# Side-chain changes in a minibinder against the probable ATP-dependent transporter ycf16

The surface covered by the binder on the probable ATP-dependent transporter ycf16 is a mixture of short helices and loops. Aliphatic and aromatic side chains run through it, with charged residues around the margins. The starting design, an 85-residue minibinder, was modelled against this surface with three helices, the third making the most extensive contact.

Target sequence: MKETSVLTIQNLKACVNEFEVLHNINLQIKTNETHVIMGPNGSGKSSLLKVIAGHPSYKVIEGKIFVENIDITQATPEERSNLGVFLGFQYPIEITGVNNADFLRAVYNQKRKKQGLKDLDPLEFLEILSPILDLVSMDQTFLHRNLNEGFSGGEKKRNEILQMILSKPRLAILDEPDSGLDIDALRSISEVINKLRNQKQCMLIITHYQNLLDYVIPDKVHIMDHGKIVETGDVTLAIQLKRKGYKWIKQSTN

Starting binder sequence: QKKVFEELFSLLDKLEKATLDEIKKSDDDASKNYKKELKRIRKLRKKLKKKQKDDDDDDDDDDDFLEVIYEIIIFAQFLYNLIIN

Predicted starting complex, target first:
Amino acid sequence: MKETSVLTIQNLKACVNEFEVLHNINLQIKTNETHVIMGPNGSGKSSLLKVIAGHPSYKVIEGKIFVENIDITQATPEERSNLGVFLGFQYPIEITGVNNADFLRAVYNQKRKKQGLKDLDPLEFLEILSPILDLVSMDQTFLHRNLNEGFSGGEKKRNEILQMILSKPRLAILDEPDSGLDIDALRSISEVINKLRNQKQCMLIITHYQNLLDYVIPDKVHIMDHGKIVETGDVTLAIQLKRKGYKWIKQSTN
Amino acid sequence: QKKVFEELFSLLDKLEKATLDEIKKSDDDASKNYKKELKRIRKLRKKLKKKQKDDDDDDDDDDDFLEVIYEIIIFAQFLYNLIIN
């Protein structure tokens, strides 16, 4: 019953400074699906993420991007975020003097206001938050700290996932969730990602290092090369690429 | 409180500078897009400046003040990661 498309990209061509960097992208992500995009450096992975996020330097010259039934092709990054596109696992901002729990409550109450619901006070919010802390493997000591201040890379990523869960996005785009993590942090983040999959969060994951796929089994894997999606498959495709390299795909599919 | 305002103004200054630099480097279409973001940055700065001047009540319980702060943080986290990193 995965009938509704969450992200639809149709015949997408995009350029930067008059140079076409995406040549004819077609991609569909349905509800409850996790998709992974892989490819060599220069394949267009980062460009695709930036175009979906509405990066100001990128111009769509042909095609359309939809989030559910809403055309976001010309939307600003803020408009896309308001429509439920969450971009995570970048460089989190630290702000001294902003309590982490107060920030999280503000995020949650923004969503409640859009639904016509009353704001939650701190005690009411804590009752909502407690089971989610367990889901992301955070203890309550993180709530008393300032936003991201003094957090390890893995803690910052878990706090960002917490923000994502509270905002309930239509689509979560995770850019290199495995980057810069030791093995224990990678396993921990992967467990959280798998819990989100079990709770039907729609996700698009971009990875350069393939380490994530040792722990997370996506619904689809897309291989990009030279600004195109050249192959789509399941996790076995990623395993073959890890063993054979991208040269195998170029020989097979060009 | 006072440190939070300083941090937020500094963040907006960083975003404005980066956006202006991108406008100078960009073609007409990209410059137009960056100008939309610049307008948003300047609007948020005005909101923050107004709240800084109006902060005469209980500083821990001003939900309107906190809403502006959190609006800026959410916007900045989104835009900062797109154009600075």

All structures and effects on binding described here were computed, and none was measured. Each step introduced one or two changes into the binder and was compared with the best design so far.

## 1. F78Y/Y80M

F78Y/Y80M, in the third helix, had a neutral predicted effect and was not kept. Binder Phe78 had rested against target Pro77, Ser81 and Leu87, whereas the more polar tyrosine retained only Pro77. At position 80, methionine traded target Ile93 for Tyr91. Binder Gln77 gained a hydrogen bond to target Gln163, which may have offset losses here and along the second helix.

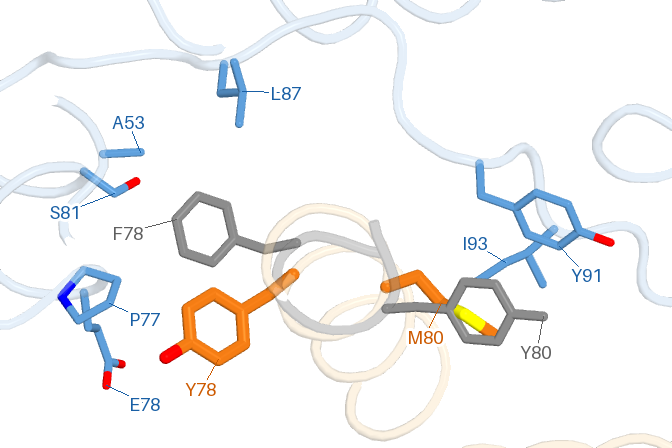
F78Y/Y80M near target Pro77, Ser81, Leu87, Tyr91 and Ile93, with old side chains in gray, new ones in orange and target residues in blue. Throughout, dashed lines are the polar contacts of just the one model drawn; the description keeps to bonds found in a majority of the models.

## 2. I83W

I83W performed about as well in silico as the starting design and was set aside. Near the end of the third helix, isoleucine had only grazed target His55, while the larger indole lay against both His55 and Pro56. Binder Asn33, however, lost its hydrogen bond to the Pro56 backbone, so one interaction may simply have replaced another.

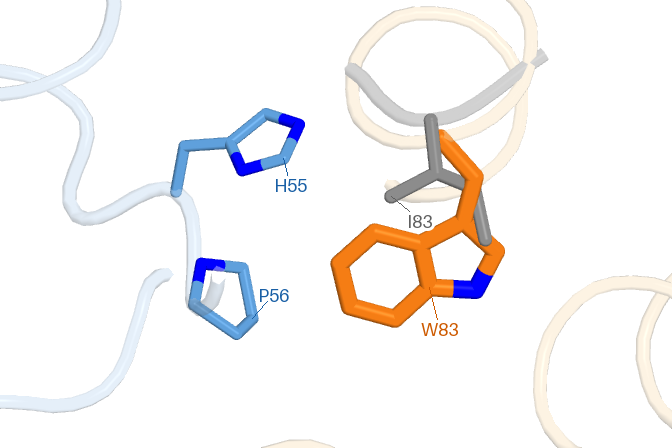
I83W beside target His55 and Pro56.

## 3. D27E/E67R

D27E/E67R was expected neither to help nor to hurt, and was not retained. In the binder loop, Glu27 preserved the negative charge near target Glu18 and added some packing. In the third helix, Glu67 had formed a salt bridge with target Lys113 while lying near Asp119. Arginine reversed this arrangement, plausibly leaving a similar balance of attraction and repulsion.

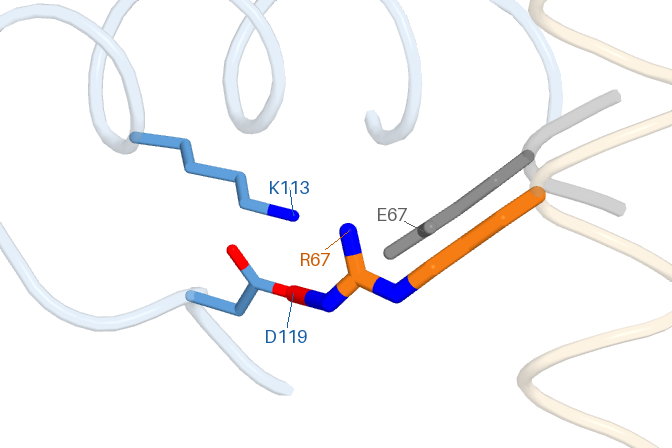
E67R with target Lys113 and Asp119.

## 4. L8R/Y34F

The predicted effect of L8R/Y34F was negative, and the pair was discarded. Leu8, in the first helix, had scarcely reached target Ile95. Tyr34, in the second, had packed against target Pro56 and Ser57 and hydrogen-bonded to the serine, a bond that phenylalanine's ring cannot make. The variant could not be placed reliably on the target, and either the missing hydroxyl or the new charge could have been responsible.

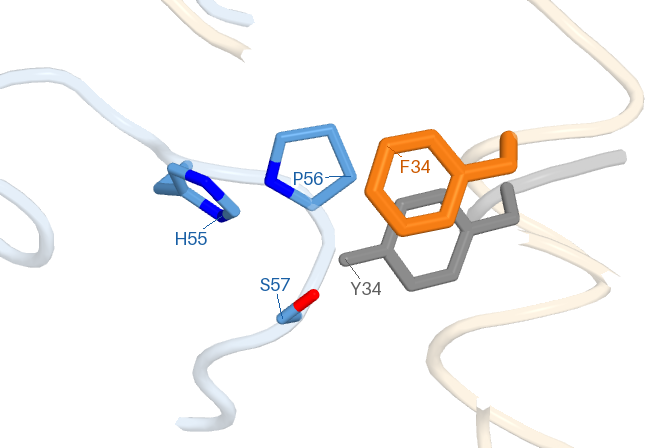
Y34F near target His55, Pro56 and Ser57.

## 5. D27W/E71D

D27W/E71D underperformed badly in silico and was rejected. Tryptophan replaced the loop aspartate near target Glu18, while the other change shortened a third-helix glutamate that had no consistent target partner. No dependable binding mode emerged, and the earlier contacts did not account for so large a loss.

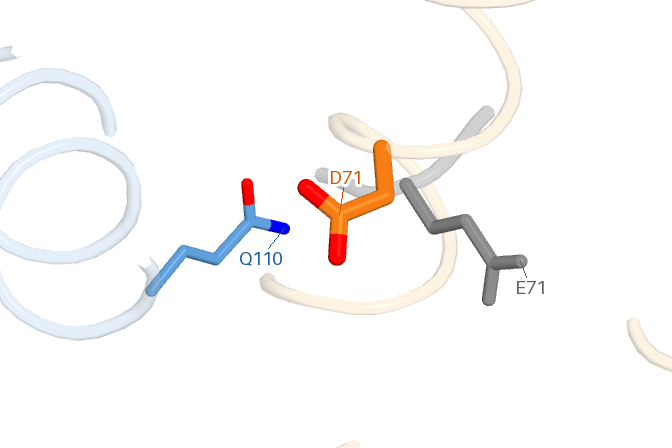
E71D near target Gln110, with the variant superimposed on the earlier design's pose.

## 6. E7Y/Y70K

E7Y/Y70K was expected to hurt binding and was dropped. Glu7, in the first helix, had touched target Thr96, and Tyr70, in the third, had covered target Val98, Asp102, Phe103 and Ala106. Lysine may have been a poor match for this largely nonpolar patch. The variant's placement was uncertain, however, and the two changes could not be separated.

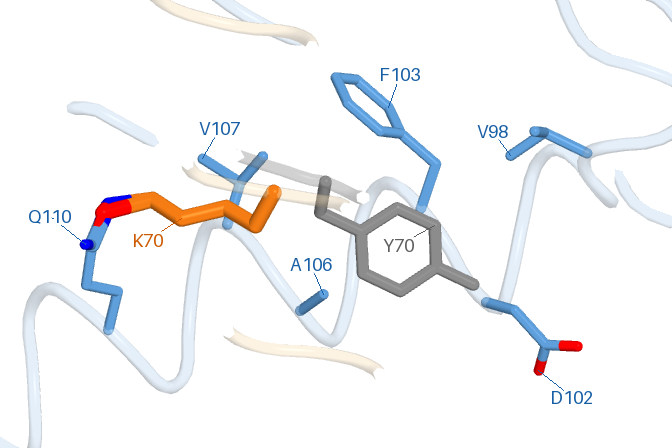
Y70K with target Val98, Asp102, Phe103, Ala106, Val107 and Gln110.

## 7. K3S/N85D

K3S/N85D left predicted binding essentially unchanged and was not adopted. Lys3, near the binder's N-terminus, had leaned on target Thr96, and the C-terminal Asn85 on target Tyr91. Neither replacement held a stable contact, which suggested that these peripheral interactions contributed little.

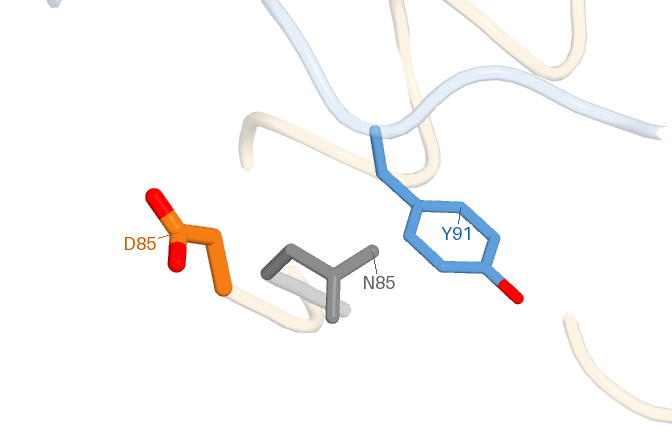
N85D beside target Tyr91.

## 8. Y70H

For Y70H the predicted effect was neutral, so tyrosine stayed. The smaller ring gave up the patch around target Phe103, packing instead against Val107 and hydrogen-bonding to Gln110. These new interactions may have compensated for the lost packing, and the tyrosine ring did not appear essential.

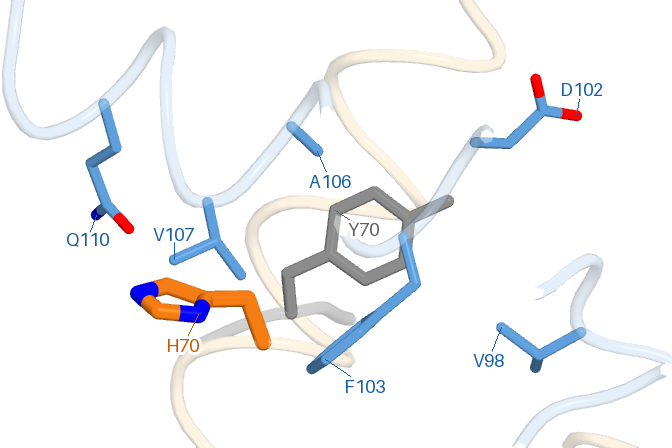
Y70H with target Val98, Asp102, Phe103, Ala106, Val107 and Gln110.

## 9. D27L

D27L was expected to hurt binding severely and was discarded. Removing a negative charge near target Glu18 might have seemed favorable, yet the variant had no well-defined position on the target. Glutamate had been tolerated here, whereas both hydrophobic replacements accompanied large losses. The binder loop may therefore need an acidic or polar residue for its own conformation, although the contacts did not establish this.

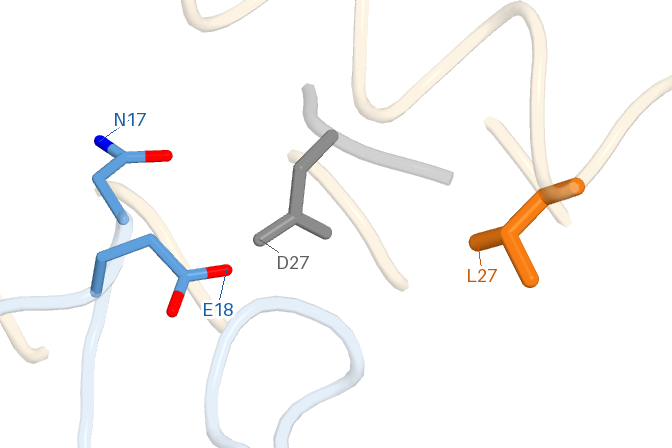
D27L near target Asn17 and Glu18, with the variant superimposed on the earlier design's pose.

## 10. A30F/I73M

A30F/I73M underperformed the starting design in silico and was not kept. In the second helix, Ala30 had lightly brushed target Pro56 and Ser57, whereas phenylalanine reached Cys15, Val16, Glu18 and Lys59. In the third, Met73 kept target Phe103 but exchanged Ile95 and Val98 for Phe89 and Leu147. Binder Asp29, Ile74 and Asn81 all lost packing, suggesting that one or both longer side chains disturbed the fit.

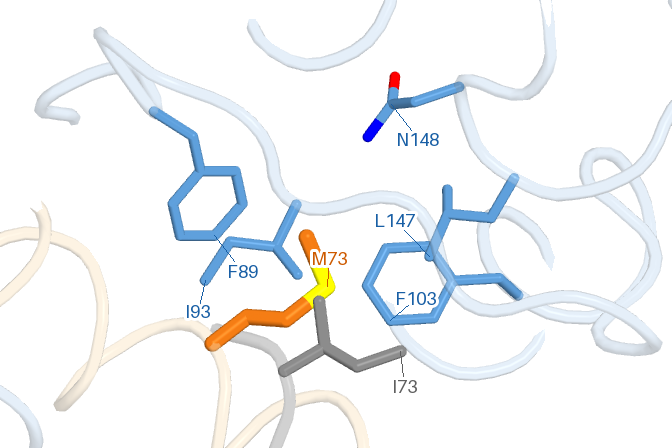
I73M with target Phe89, Ile93, Phe103, Leu147 and Asn148, the old binder superimposed on the new pose.

## 11. R40Y

The predicted effect of R40Y was strongly positive, and this variant became the best design so far. Arg40, in the second helix, had formed a salt bridge with target Glu78. Tyrosine gave up the bridge but kept the packing, while binder Phe75 also came against Glu78 and binder Ile69 reached target Val98. The aromatic ring may have seated the helices better, although these modest additions did not fully explain the size of the gain.

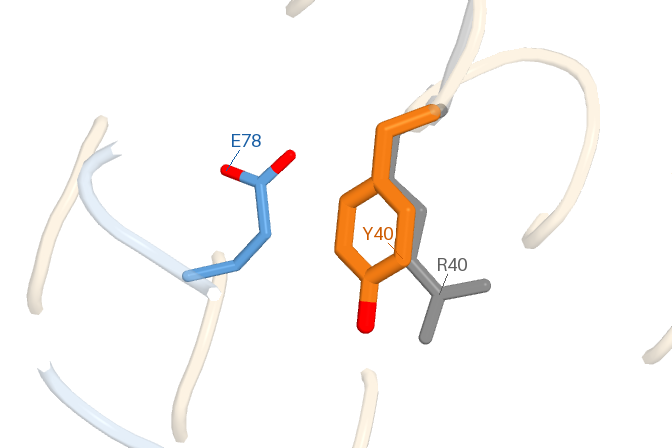
R40Y beside target Glu78.

## 12. K3Q

K3Q performed on a par with the R40Y design in silico and was not carried forward. Glutamine rested on target Thr96 as lysine had done. Together with the earlier serine variant, this suggested that position 3 needed neither a positive charge nor a long side chain.

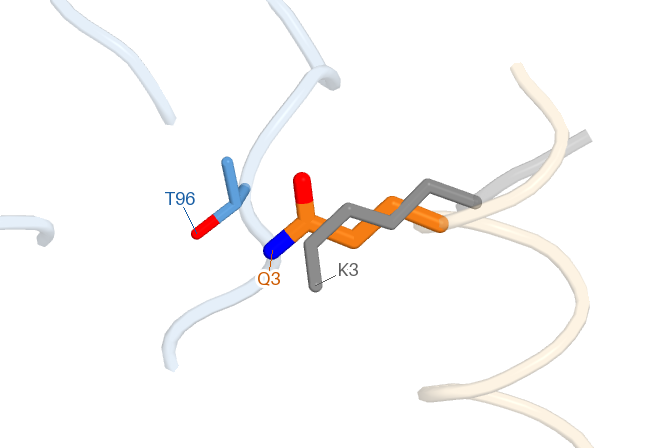
K3Q beside target Thr96.

## 13. E22K/F75R

E22K/F75R had a negative predicted effect and was rejected. In the first helix, lysine lost the marginal contact of Glu22 with target Ser57. In the third, Arg75 hydrogen-bonded to target Asn82 instead of packing against Glu78, and binder Ile69 and Phe78 lost contact with target Val98 and Ala53, respectively. The loss of aromatic packing was a plausible cause, but the charge reversal at position 22 could also have mattered.

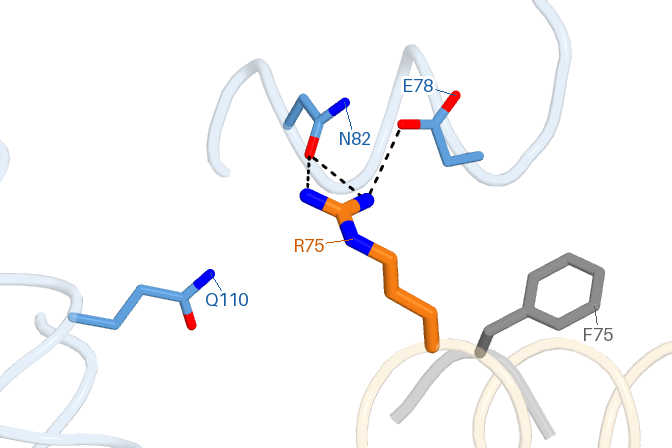
F75R with target Glu78, Asn82 and Gln110.

## 14. D62Y/E67Q

D62Y/E67Q outperformed the R40Y design in silico, and both third-helix changes were kept. Asp62 had lacked a regular partner, whereas tyrosine packed against target Asp102 and hydrogen-bonded to it. Gln67 exchanged the salt bridge with target Lys113 for a hydrogen bond to the backbone of Ala106. Neutral hydrogen-bond donors may have suited this mixed-charge edge better than carboxylates, though neither change was tested alone.

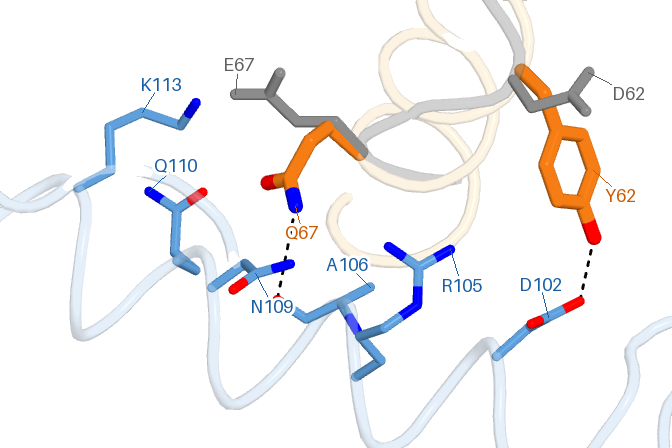
D62Y/E67Q with target Asp102, Arg105, Ala106, Asn109, Gln110 and Lys113.

## 15. I73V

I73V was expected to make little difference, and isoleucine remained. It had been contacting target Ile95, Val98, Phe103 and Leu147, while the shorter valine touched Ile93 and Phe103. A β-branched hydrophobic residue against Phe103 seemed sufficient, even with a smaller footprint.

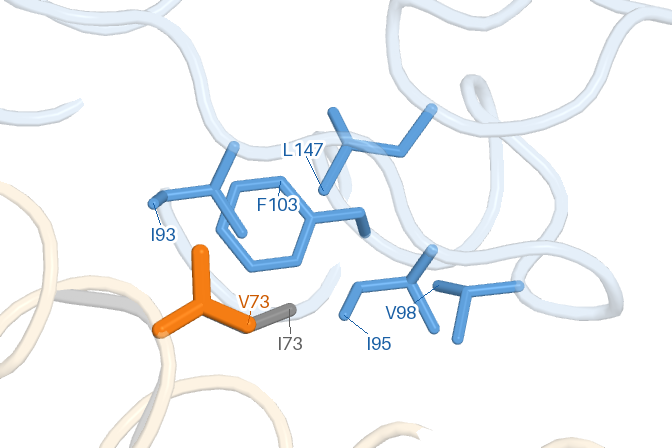
I73V among target Ile93, Ile95, Val98, Phe103 and Leu147.

## 16. E7K/Q77M

E7K/Q77M was expected to hurt binding and was not retained. Lys7 kept the contact with target Ile95 but lost Thr96. In the third helix, Met77 still touched target Ile93 and also reached Glu160, while binder Ile73 lost target Leu147. Placing a nonpolar side chain beside a carboxylate may have been costly. This was also the second unfavorable pair to replace Glu7, so the cause remained ambiguous.

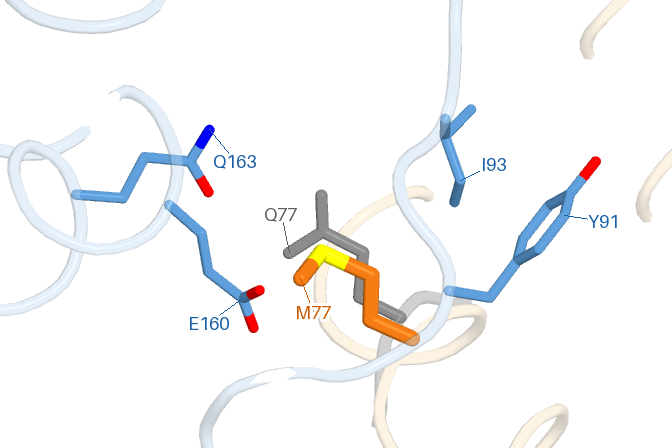
Q77M with target Tyr91, Ile93, Glu160 and Gln163.

## 17. Q67R/F78V

The predicted effect of Q67R/F78V was neutral, and neither change was kept. Arg67 replaced the hydrogen bond to the backbone of target Ala106 with a salt bridge to Asp119, again lying near Lys113. Val78 retained only target Pro77, giving up Ala53, Ser81 and Leu87. Either this packing was dispensable, as the earlier tyrosine variant also hinted, or the partner change masked its loss.

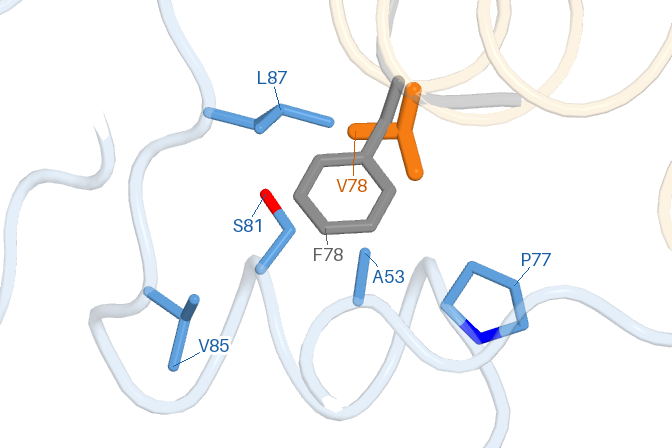
F78V with target Ala53, Pro77, Ser81, Val85 and Leu87.

## 18. Y34W/Y70V

Y34W/Y70V outperformed the best design so far in silico and was retained. Trp34 kept the hydrogen bond to target Ser57, and its packing shifted from Pro56 and Ser57 to His55 and Pro56. Val70 preserved contact with target Phe103, Ala106 and Val107 but released Gln110. A broader ring that could still donate a hydrogen bond, a more compact hydrophobic residue, or both may have improved the fit.

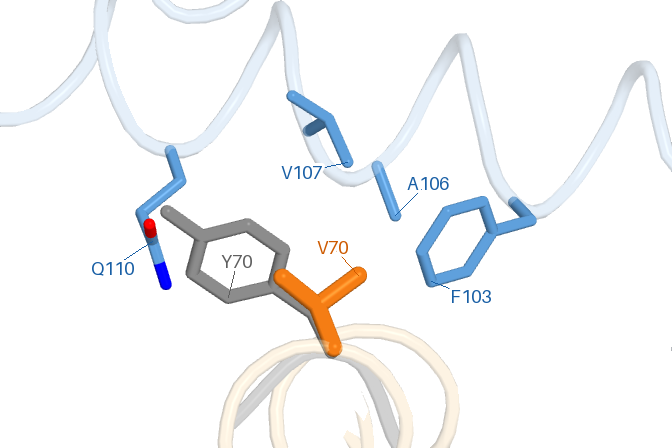
Y70V with target Phe103, Ala106, Val107 and Gln110.

## The resulting design and the preferences of the target

The best design overall carried Y34W/R40Y/D62Y/E67Q/Y70V. It far outperformed the starting design in silico, and its interface was modelled with confidence.

Final binder sequence: QKKVFEELFSLLDKLEKATLDEIKKSDDDASKNWKKELKYIRKLRKKLKKKQKDDDDDDDDYDDFLQVIVEIIIFAQFLYNLIIN

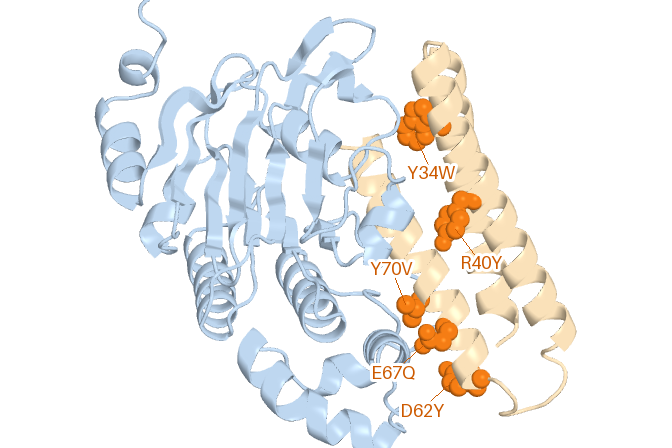
The final complex, with the target in pale blue, the binder in pale orange and the side chains that differ from the start as orange spheres.

The predictions favored a largely hydrophobic third helix. Compact nonpolar residues at binder positions 70 and 73 covered target Phe103 and its neighbors, while binder Phe78 and Leu82 occupied the region around target Ala53, Pro77 and Leu87. Position 78 tolerated substitution in paired changes. Binder Gln77 supplied a polar contact with target Gln163.

Around this core, the predictions favored aromatic and neutral hydrogen-bonding side chains. The clearest case was tyrosine at binder position 40, against target Glu78, the only improvement traced to a single change. Paired changes supported an aromatic donor at position 34 for target Ser57, tyrosine at 62 for target Asp102, and glutamine at 67 for the backbone of target Ala106. The salt bridges at positions 40 and 67 could be spared.

The predictions argued most firmly against a hydrophobic residue at binder position 27, where an acidic side chain was the safer choice despite the nearby target Glu18. Weaker evidence, all from paired changes, advised against positive charge at positions 8, 22, 70 and 75, bulk at 30, methionine at 73 or 77, replacing Glu7, and removing the hydrogen-bond donor at 34.